# Binder Replacements at a Mixed Greasy and Charged Site on a Ribonuclease P Protein

The site studied here poses two chemical problems at once. Part of it is greasy and calls for water-avoiding side chains. Around that part lie lysines, an arginine and a few acids, whose charges must be matched or left in water. The target was the ribonuclease P protein component from a Bacteroidales bacterium, a protein that works with an RNA partner to mature transfer RNA. The binder was a three-helix miniprotein of 64 residues. All structures and binding effects described below were computed, and none was measured.

Target sequence: MRLFFGKSEKLTSEKEIDQLFLKGRSSFLYPIKSIYLINEEEATGSRVLITVSKKNLKNASDRNLVKRRLREAYRINSHQLKETLTEKNLNISLAFIYSSSKIISFDKIETLVIKHLSNLTAIIEKRE

Starting design: GDEEDFQDIIRLAMDHQPDEAEIARHIVRFAREQGLTNLEILEKWVDTFGEPDGAEELLAKLRQ

Predicted starting complex, target first:
């Protein structure tokens, strides 16, 4: 998982994750929750955490499959969000949390990720 | 007591998110450092990530 980087990236990532936990705003489109925190400082760029609880999917290979699908959906569909953040000189801490005991298809995951990202992009576009 | 309950929260969080166990531990410790009580930490965890297996008993104890 690319959440663990070199020393300087790890330290920044921990700070961003801590703030995301305490101050992040959430949105839920079953079974995918997103949590975000907009950062105005130029630290390490935008970060994405993707997680699946053992309570939902007990098998590690199943959790890895869902996480891979979420990462791919984000990679394919994040260009507009990233462009908007750059135009506003902003960064984002973002988490996706999968909250189902069933593995849904890539197409369904992608549809939900697109909607999460579209809603987030609209919020950022309205920001002063 | 309070310290034992805190260590229980860490174990519940790490078991709940085993792929990111060290992140889970760090988040829980950070929340305490920011002044959140054990109840506040565990409720925030449940709201954010869902309820860990075994959290029901500890939540009931902390809410007394």
């Amino acid at each position: 998982m690319r959440l663990f980087f070199g020393k300087s990236e790890k330290l920044t990532s921990e700070k961003e994750i801590d703030q995301l936990f305490l101050k992040g705003r959430s949105s839920f489109l079953y079974p995918i929750k997103s949590i975000y925190l907009i950062n105005e400082e130029e630290a390490t760029g935008s970060r994405v955490l993707i997680t699946v609880s053992k309570k939902n999917l007990k098998n590690a290979s199943d959790r890895n499959l869902v996480k891979r699908r979420l990462r791919e959906a984000y990679r394919i569909n994040s260009h507009q969000l990233k462009e908007t953040l750059t135009e506003k000189n902003l960064n984002i801490s973002l988490a996706f949390i999968y909250s189902s005991s069933k593995i849904i298809s890539f197409d369904k995951i992608e549809t939900l990720v697109i909607k999460h990202l579209s809603n987030l992009t609209a919020i950022i576009e309205k920001r002063e | 007591g309070d310290e034992e309950d805190f260590q229980d929260i860490i174990r519940l969080a790490m078991d709940h998110q085993p792929d990111e166990a060290e992140i889970a531990r760090h988040i829980v410790r950070f929340a305490r450092e920011q002044g959140l009580t054990n109840l506040e930490i565990l409720e925030k965890w449940v709201d954010t990530f869902g309820e860990p297996d075994g959290a029901e008993e500890l939540l009931a104890k902390l809410r007394q």

On the target, Ile17, Phe21 and Leu22 formed the greasy patch, with the acids Glu14 and Asp18 beside it. Lys54 and Lys55 sat in a loop, Arg63 and Lys67 on a helix, and Lys33 on a strand. In the starting model, the binder's second and third helices covered the greasy patch, while the end of its first helix and two loops faced the basic residues. Each trial below was compared with the current lead, which at first was the starting design.

## Trial 1. Phe30 to Ala

Phe30 sat on the binder's second helix, where its ring rested against the target's Asp18 and Leu22. The replacement cut this side chain down to a single methyl group.

From what the model said, Phe30 to Ala likely had no effect on binding, and the current lead was kept. Ala30 still touched Asp18 but no longer reached Leu22. The ring's contact with Leu22 probably contributed little in this version of the binder.

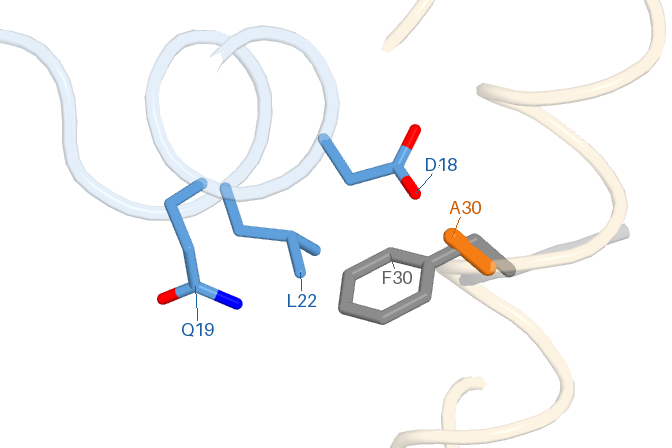
Close-up of Phe30 to Ala, with the old side chain in gray, the new one in orange and the target's Asp18, Gln19 and Leu22 in blue. Here and below, any dashes link polar atoms that lie close in one sampled model; the text follows the consensus of the predictions, so the two can differ.

## Trial 2. Asp53 to Ala

Asp53 lay in the loop after the binder's third helix. It rested on the target's Lys55 and formed a salt bridge with Lys58. Alanine carries no charge.

As for Asp53 to Ala, it was predicted to hurt binding badly, so the current lead stayed in place. Ala53 made only slight contact with Lys55, and the salt bridge was gone. Elsewhere, the binder's Leu36 lost its contact with the target's Leu22. The likely reason is the loss of a negative charge beside two lysines.

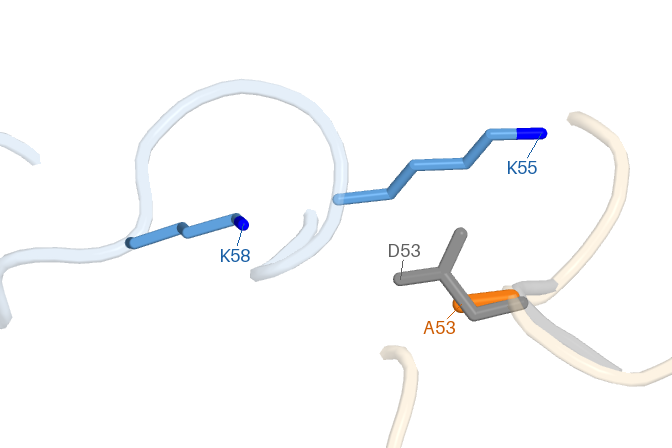
Close-up of Asp53 to Ala, with the target's Lys55 and Lys58.

## Trial 3. Asp47 to Ser

Asp47, on the third helix, made a hydrogen bond to the target's Lys33 through its backbone, not its side chain. Serine is smaller and uncharged.

The main point about Asp47 to Ser was that it was predicted to leave the interaction with the target alone. The current lead did not change. Ser47 kept the same backbone hydrogen bond to Lys33, which probably explains why the loss of the acid went unnoticed.

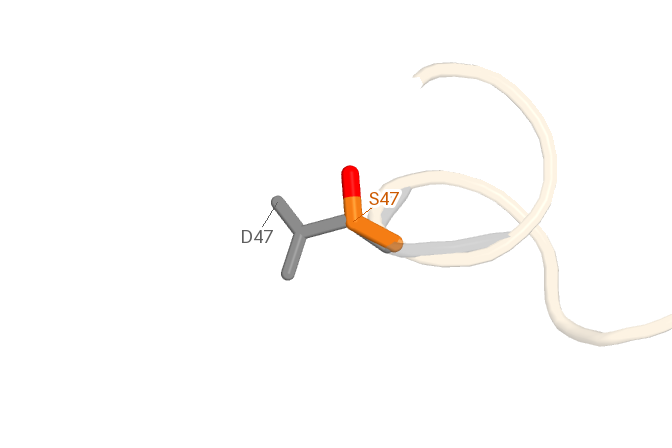
Close-up of Asp47 to Ser, where no target residue is close enough to be drawn.

## Trial 4. Ile41 to Met

Ile41 belonged to the third helix and had no steady contact with the target. Methionine is also greasy, but longer and more flexible.

From what the model said, Ile41 to Met likely diminished binding by a wide margin, and it was not carried forward. The binder could no longer be placed on the target with any certainty. Contacts cannot explain this, since Ile41 had none to lose. It may have mattered to the binder's own packing.

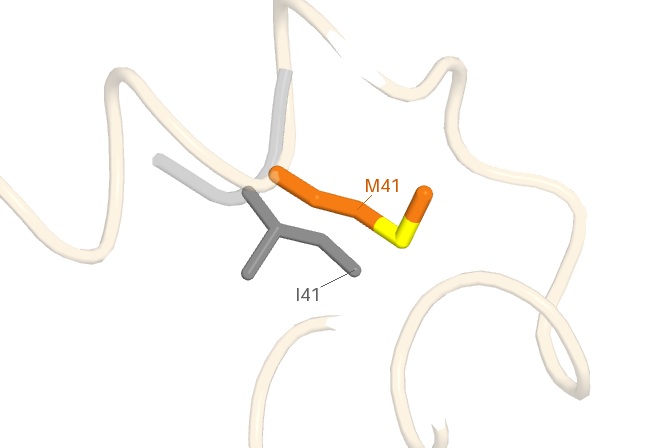
Close-up of Ile41 to Met, with the variant laid onto the earlier design's pose and no target residue close enough to be drawn.

## Trial 5. Asp53 to Trp

This trial returned to Asp53 and its contacts with the target's Lys55 and Lys58, now putting a large aromatic ring in place of the acid.

Asp53 to Trp, too, was predicted to hurt binding to the target severely, and the current lead remained. Despite its size, Trp53 only grazed Lys55, and the salt bridge with Lys58 was lost. Alanine and tryptophan differ greatly in bulk but both lack a negative charge, which is probably what this spot needed.

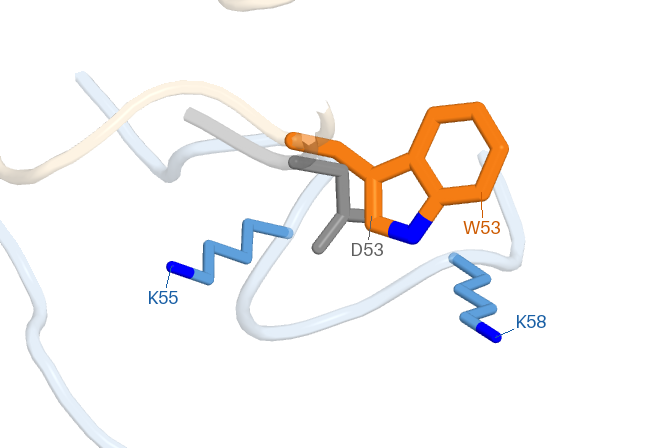
Close-up of Asp53 to Trp, with the target's Lys55 and Lys58.

## Trial 6. Pro18 to Gly

Pro18 sat in the loop between the first and second helices, its ring against the target's Lys54. Glycine has no side chain and a much freer backbone.

The main point about Pro18 to Gly was that it was predicted to strengthen the interaction with the target, and it became the current lead. Gly18 itself hardly met Lys54. Its neighbors changed more: His16 added a backbone hydrogen bond with Lys55 and rested on that residue, and Gln17 gained a backbone hydrogen bond with Lys54. Both gave up contact with Ser53. The freer backbone probably let this stretch pair better with the target's loop.

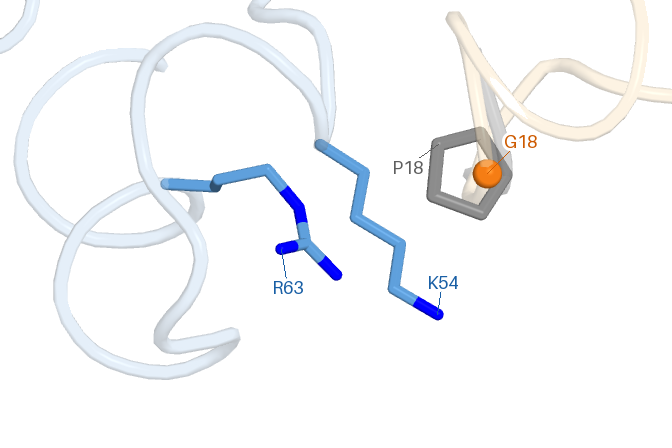
Close-up of Pro18 to Gly, with the target's Lys54 and Arg63.

## Trial 7. Gln17 to Tyr

Gln17, at the end of the first helix, now held two hydrogen bonds: one to the target's Thr51 and one between backbones with Lys54. Tyrosine is bulkier and aromatic.

From what the model said, Gln17 to Tyr likely diminished binding greatly, so Gln17 was retained. Tyr17 brushed several target residues from Leu49 to Lys54 but held none firmly. His16 lost its backbone bond with Lys55, and Glu20 lost its links to Thr51 and Lys67. The larger ring probably did not fit here without disturbing its neighbors.

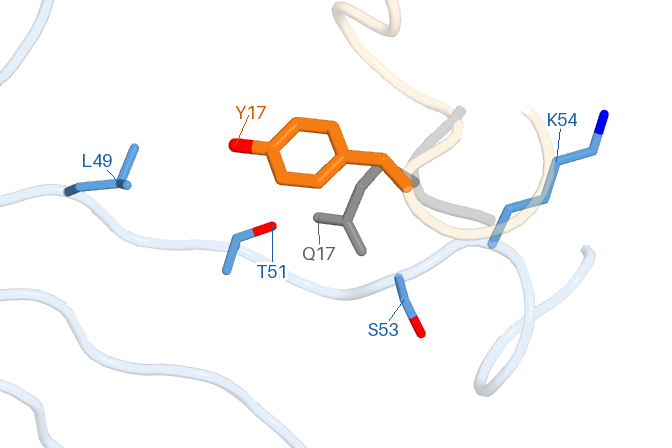
Close-up of Gln17 to Tyr, with the target's Leu49, Thr51, Ser53 and Lys54.

## Trial 8. Phe30 to Tyr

Phe30 still lay against the target's Asp18 and Leu22. Tyrosine keeps the ring and adds a hydroxyl group.

Phe30 to Tyr was predicted not to change binding to the target, and the current lead stood. Tyr30 kept both contacts and added a hydrogen bond to the target's Gln19. That bond brought no visible gain, perhaps because the hydroxyl group gave up contact with water to make it.

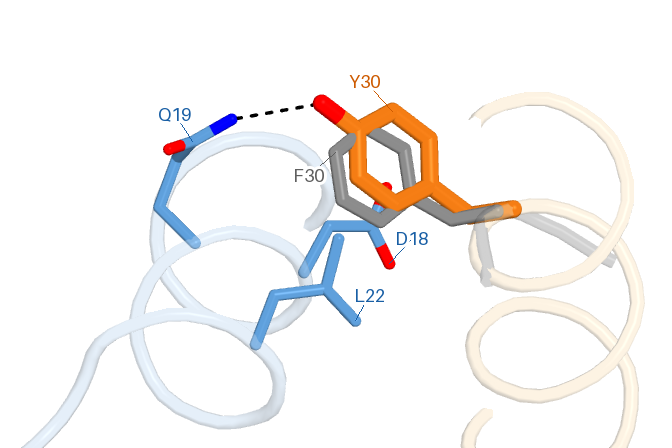
Close-up of Phe30 to Tyr, with the target's Asp18, Gln19 and Leu22.

## Trial 9. Gln17 to Glu

Here Gln17, with its hydrogen bonds to the target's Thr51 and Lys54, gave way to an acid of nearly the same size.

The main point about Gln17 to Glu was that it was predicted to weaken the interaction with the target heavily, and it was dropped. Glu17 formed a salt bridge with Arg63, and Thr48 and Phe49 gained contacts with Ile35 and Thr51. Against that, the backbone bonds of residues 16 and 17 with the target's loop disappeared. The new charge pair probably did not repay that loss.

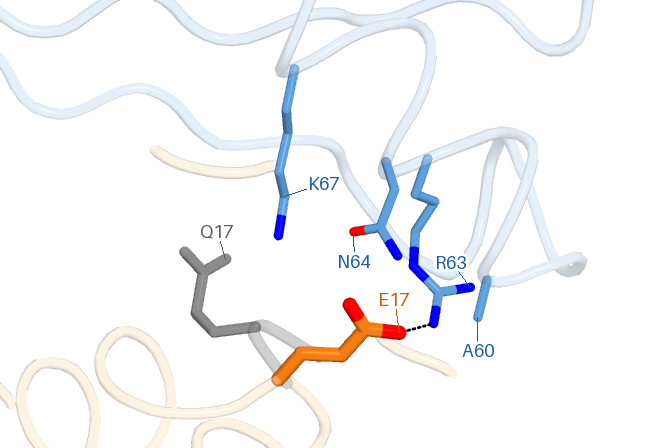
Close-up of Gln17 to Glu, with the old binder laid onto the new pose and the target's Ala60, Arg63, Asn64 and Lys67.

## Trial 10. Trp45 to Leu

Trp45, on the third helix, set its broad aromatic surface against the target's Phe21. Leucine is greasy too, but smaller and not aromatic.

From what the model said, Trp45 to Leu likely diminished binding sharply, and the current lead was kept. No dependable placement of the binder on the target remained. Leucine probably offered too little surface to replace the tryptophan.

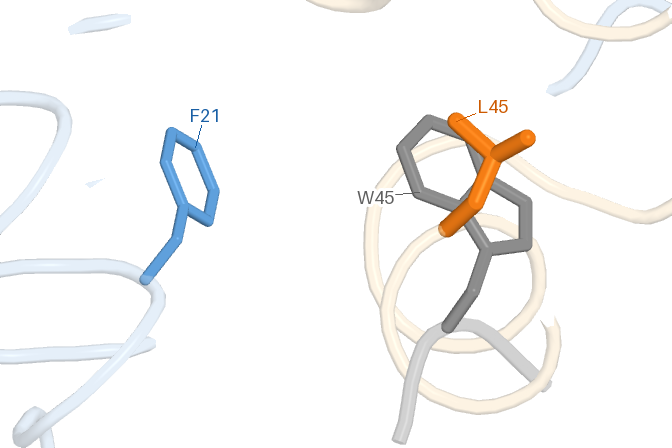
Close-up of Trp45 to Leu, with the target's Phe21.

## Trial 11. Gln17 to Asn

Asparagine has the same amide group as Gln17 on a shorter side chain. The residue it replaced was bonded to the target's Thr51 and, through its backbone, to Lys54.

Gln17 to Asn was predicted to hurt binding to the target, again by a large amount, and Gln17 stayed. Asn17 kept the backbone bond with Lys54 but lost the one to Thr51, while His26 gained contact with Asp18. The shorter side chain probably could not reach Thr51.

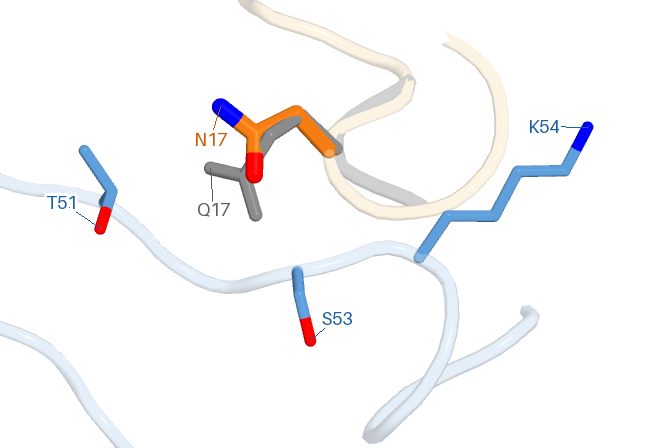
Close-up of Gln17 to Asn, with the target's Thr51, Ser53 and Lys54.

## Trial 12. Asp47 to Tyr

Asp47 still made its backbone hydrogen bond to the target's Lys33. This replacement introduced a large aromatic side chain.

The main point about Asp47 to Tyr was that it was predicted to weaken the interaction with the target profoundly, so Asp47 remained. The model lost any reliable placement of the binder. Because the small Ser47 had been tolerated, the bulk of tyrosine is the likelier problem, more so than the missing acid.

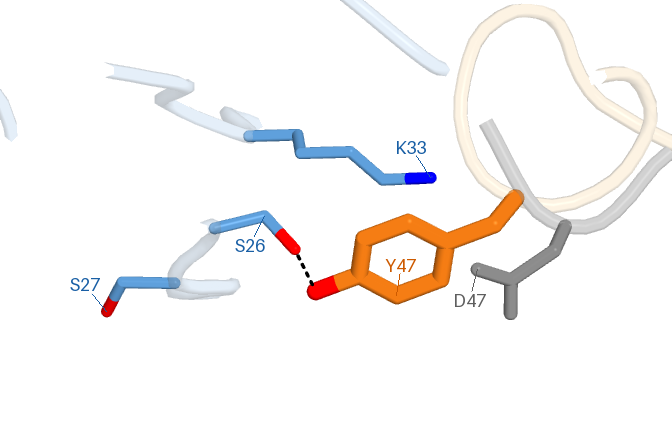
Close-up of Asp47 to Tyr, with the target's Ser26, Ser27 and Lys33.

## Trial 13. Ile27 to His

Ile27, on the second helix, pressed against the target's Ile17 and Phe21 in the greasy patch. Histidine is polar.

From what the model said, Ile27 to His likely diminished binding by a large margin, and it was not adopted. His27 kept Phe21 but lost Ile17, and the binder's Lys44 and Trp45 both came away from Phe21. A polar ring was probably a poor match for this greasy surface.

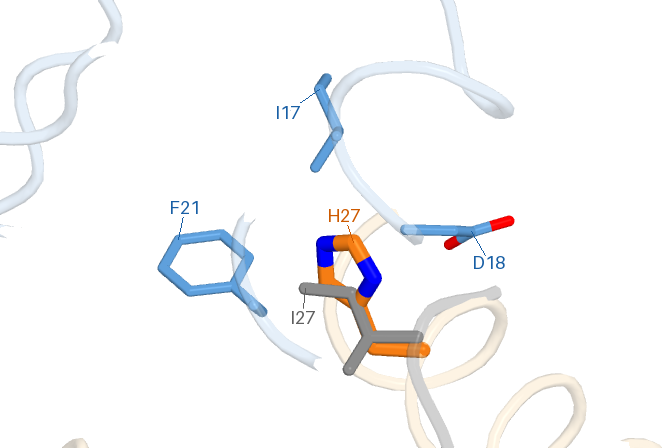
Close-up of Ile27 to His, with the target's Ile17, Asp18 and Phe21.

## Trial 14. His16 to Glu

His16, near the end of the first helix, made backbone hydrogen bonds with the target's Lys54 and Lys55 and rested on Lys55. Glutamate brings a negative charge to this basic loop.

His16 to Glu was predicted to hurt binding to the target very strongly, and His16 was retained. The model gave no trustworthy placement. An acid near two lysines might have been expected to help, so the contacts leave this result unexplained.

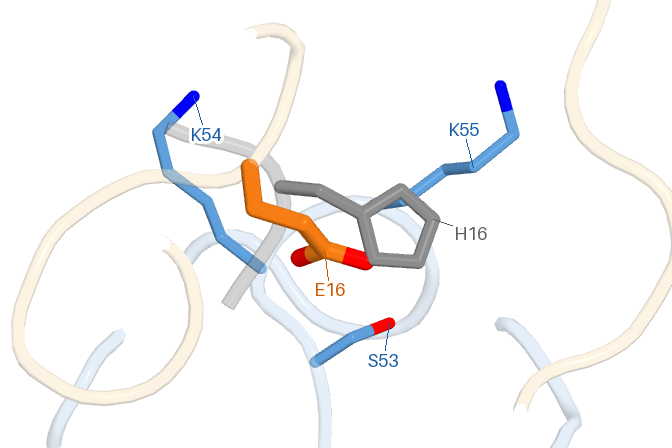
Close-up of His16 to Glu, with the target's Ser53, Lys54 and Lys55.

## Trial 15. Glu51 to Leu

Glu51, in the loop after the third helix, made a hydrogen bond to the target's Lys55 through its backbone. Leucine removes the acid and adds a greasy side chain.

The main point about Glu51 to Leu was that it was predicted to weaken the interaction with the target by a large amount, leaving the current lead unchanged. Leu51 kept the backbone bond, yet two salt bridges elsewhere were lost, Asp19 with Lys67 and Asp53 with Lys58. Losing an acid probably made the binder less suited to this basic side of the target.

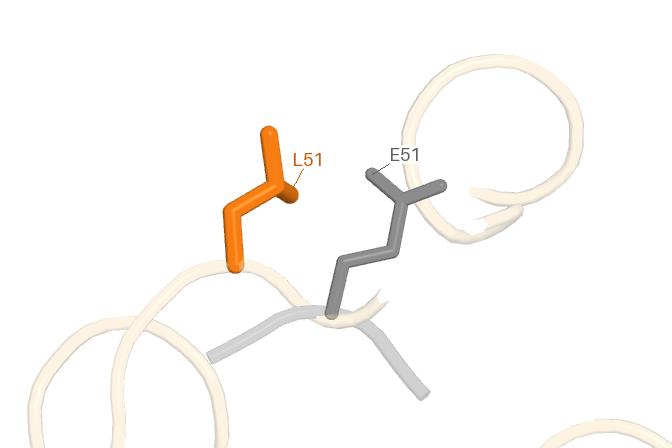
Close-up of Glu51 to Leu, where no target residue is close enough to be drawn.

## Trial 16. Ala31 to Tyr

Ala31, on the second helix, came only marginally into contact with the target's Phe21. Tyrosine adds an aromatic ring and a hydroxyl group.

From what the model said, Ala31 to Tyr likely enhanced binding, and it joined Gly18 in the current lead. Tyr31 covered Phe21 and Leu22, and its side chain made a hydrogen bond to the backbone of Phe21. His26 also gained contact with Asp18. In exchange, Gln17 and Glu20 lost their bonds to Thr51, and Leu36 lost Leu22. The added aromatic surface on the greasy patch probably outweighed those losses.

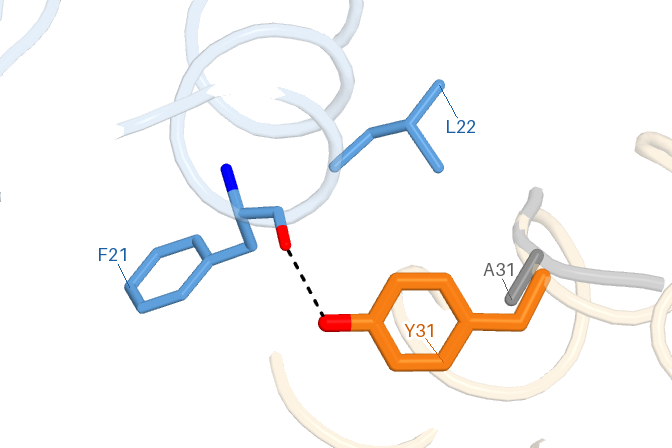
Close-up of Ala31 to Tyr, with the target's Phe21 and Leu22.

## Trial 17. Phe30 to Tyr

The replacement from trial 8 was repeated, this time with Tyr31 next door. Phe30 still touched the target's Asp18 and Leu22.

In this setting, Phe30 to Tyr was predicted to hurt binding to the target substantially, and Phe30 was kept. Tyr30 made the same contacts as in trial 8, including the hydrogen bond to Gln19, so contacts do not explain the different result. The neighboring Tyr31 may have made the position less tolerant.

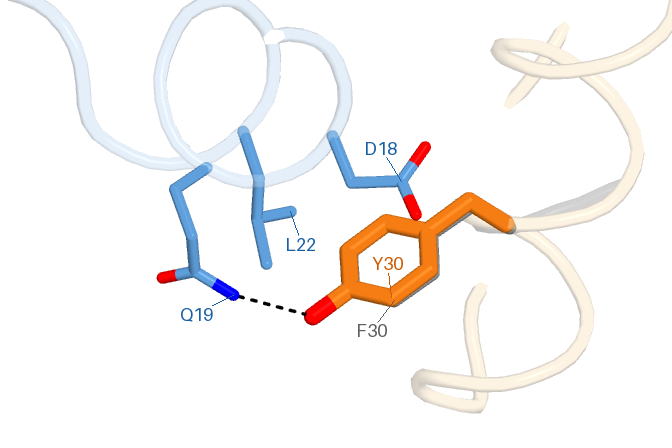
Close-up of Phe30 to Tyr beside Tyr31, with the target's Asp18, Gln19 and Leu22.

## Trial 18. His26 to Ser

His26, on the second helix, rested on the target's Glu14 and Asp18 and made a hydrogen bond to Asp18. Serine is much smaller but can still form hydrogen bonds.

The main point about His26 to Ser was that it was predicted to strengthen the interaction with the target, and it was carried forward. Ser26 made hydrogen bonds to both Glu14 and Asp18 and stayed against Glu14, although Asp53 lost its salt bridge with Lys58. A small hydroxyl group probably suited this pair of acids better than the larger ring.

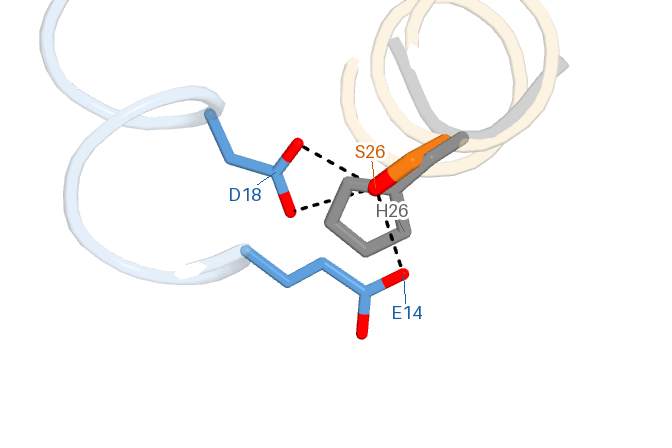
Close-up of His26 to Ser, with the target's Glu14 and Asp18.

## The Final Design

The best design overall carried three replacements, Pro18 to Gly, Ala31 to Tyr and His26 to Ser. It was predicted to bind far better than the starting design.

Final design: GDEEDFQDIIRLAMDHQGDEAEIARSIVRFYREQGLTNLEILEKWVDTFGEPDGAEELLAKLRQ

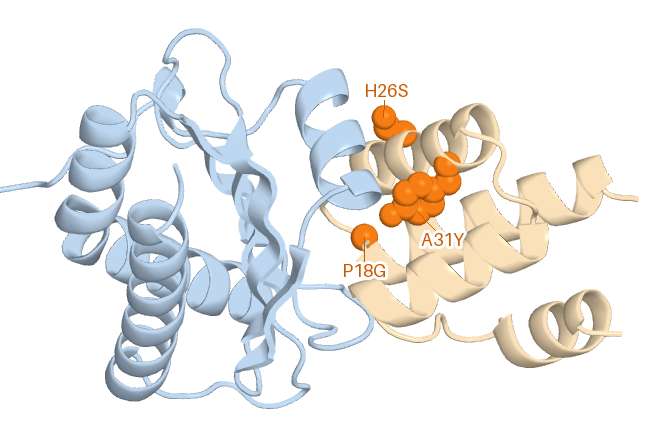
The whole final complex, with the target in pale blue, the binder in pale orange and the side chains that differ from the start shown as orange spheres.

## What This Target Wants from a Binder

The predictions favored a greasy, partly aromatic surface over the target's Ile17, Phe21 and Leu22. Ile27 and Tyr31 carried much of it in the final model, and a polar histidine at position 27 was costly. Trp45 also appeared important, although it had no steady contact in the final model. Position 30 depended on context: alanine and tyrosine were each tolerated in earlier leads, but tyrosine was not once Tyr31 was present.

Beside that patch, a small side chain able to form hydrogen bonds was favored at position 26, facing Glu14 and Asp18.

Against the basic residues, the predictions favored keeping acids at positions 51 and 53. Asp19 and Glu20 paired with Arg63 and Lys67 in the final model, but neither was tested directly. More negative charge was not always better, since glutamate failed at both 16 and 17.

The end of the first helix needed its backbone pairing with Lys54 and Lys55, and glycine at position 18 went along with it. Glutamine was the best residue tried at position 17, though the reason is uncertain: its bond to Thr51 was absent from the final model. At position 47, where the backbone makes the contact, a small side chain was enough and a bulky one was best avoided. Ile41 is a reminder that a residue without target contacts can still matter.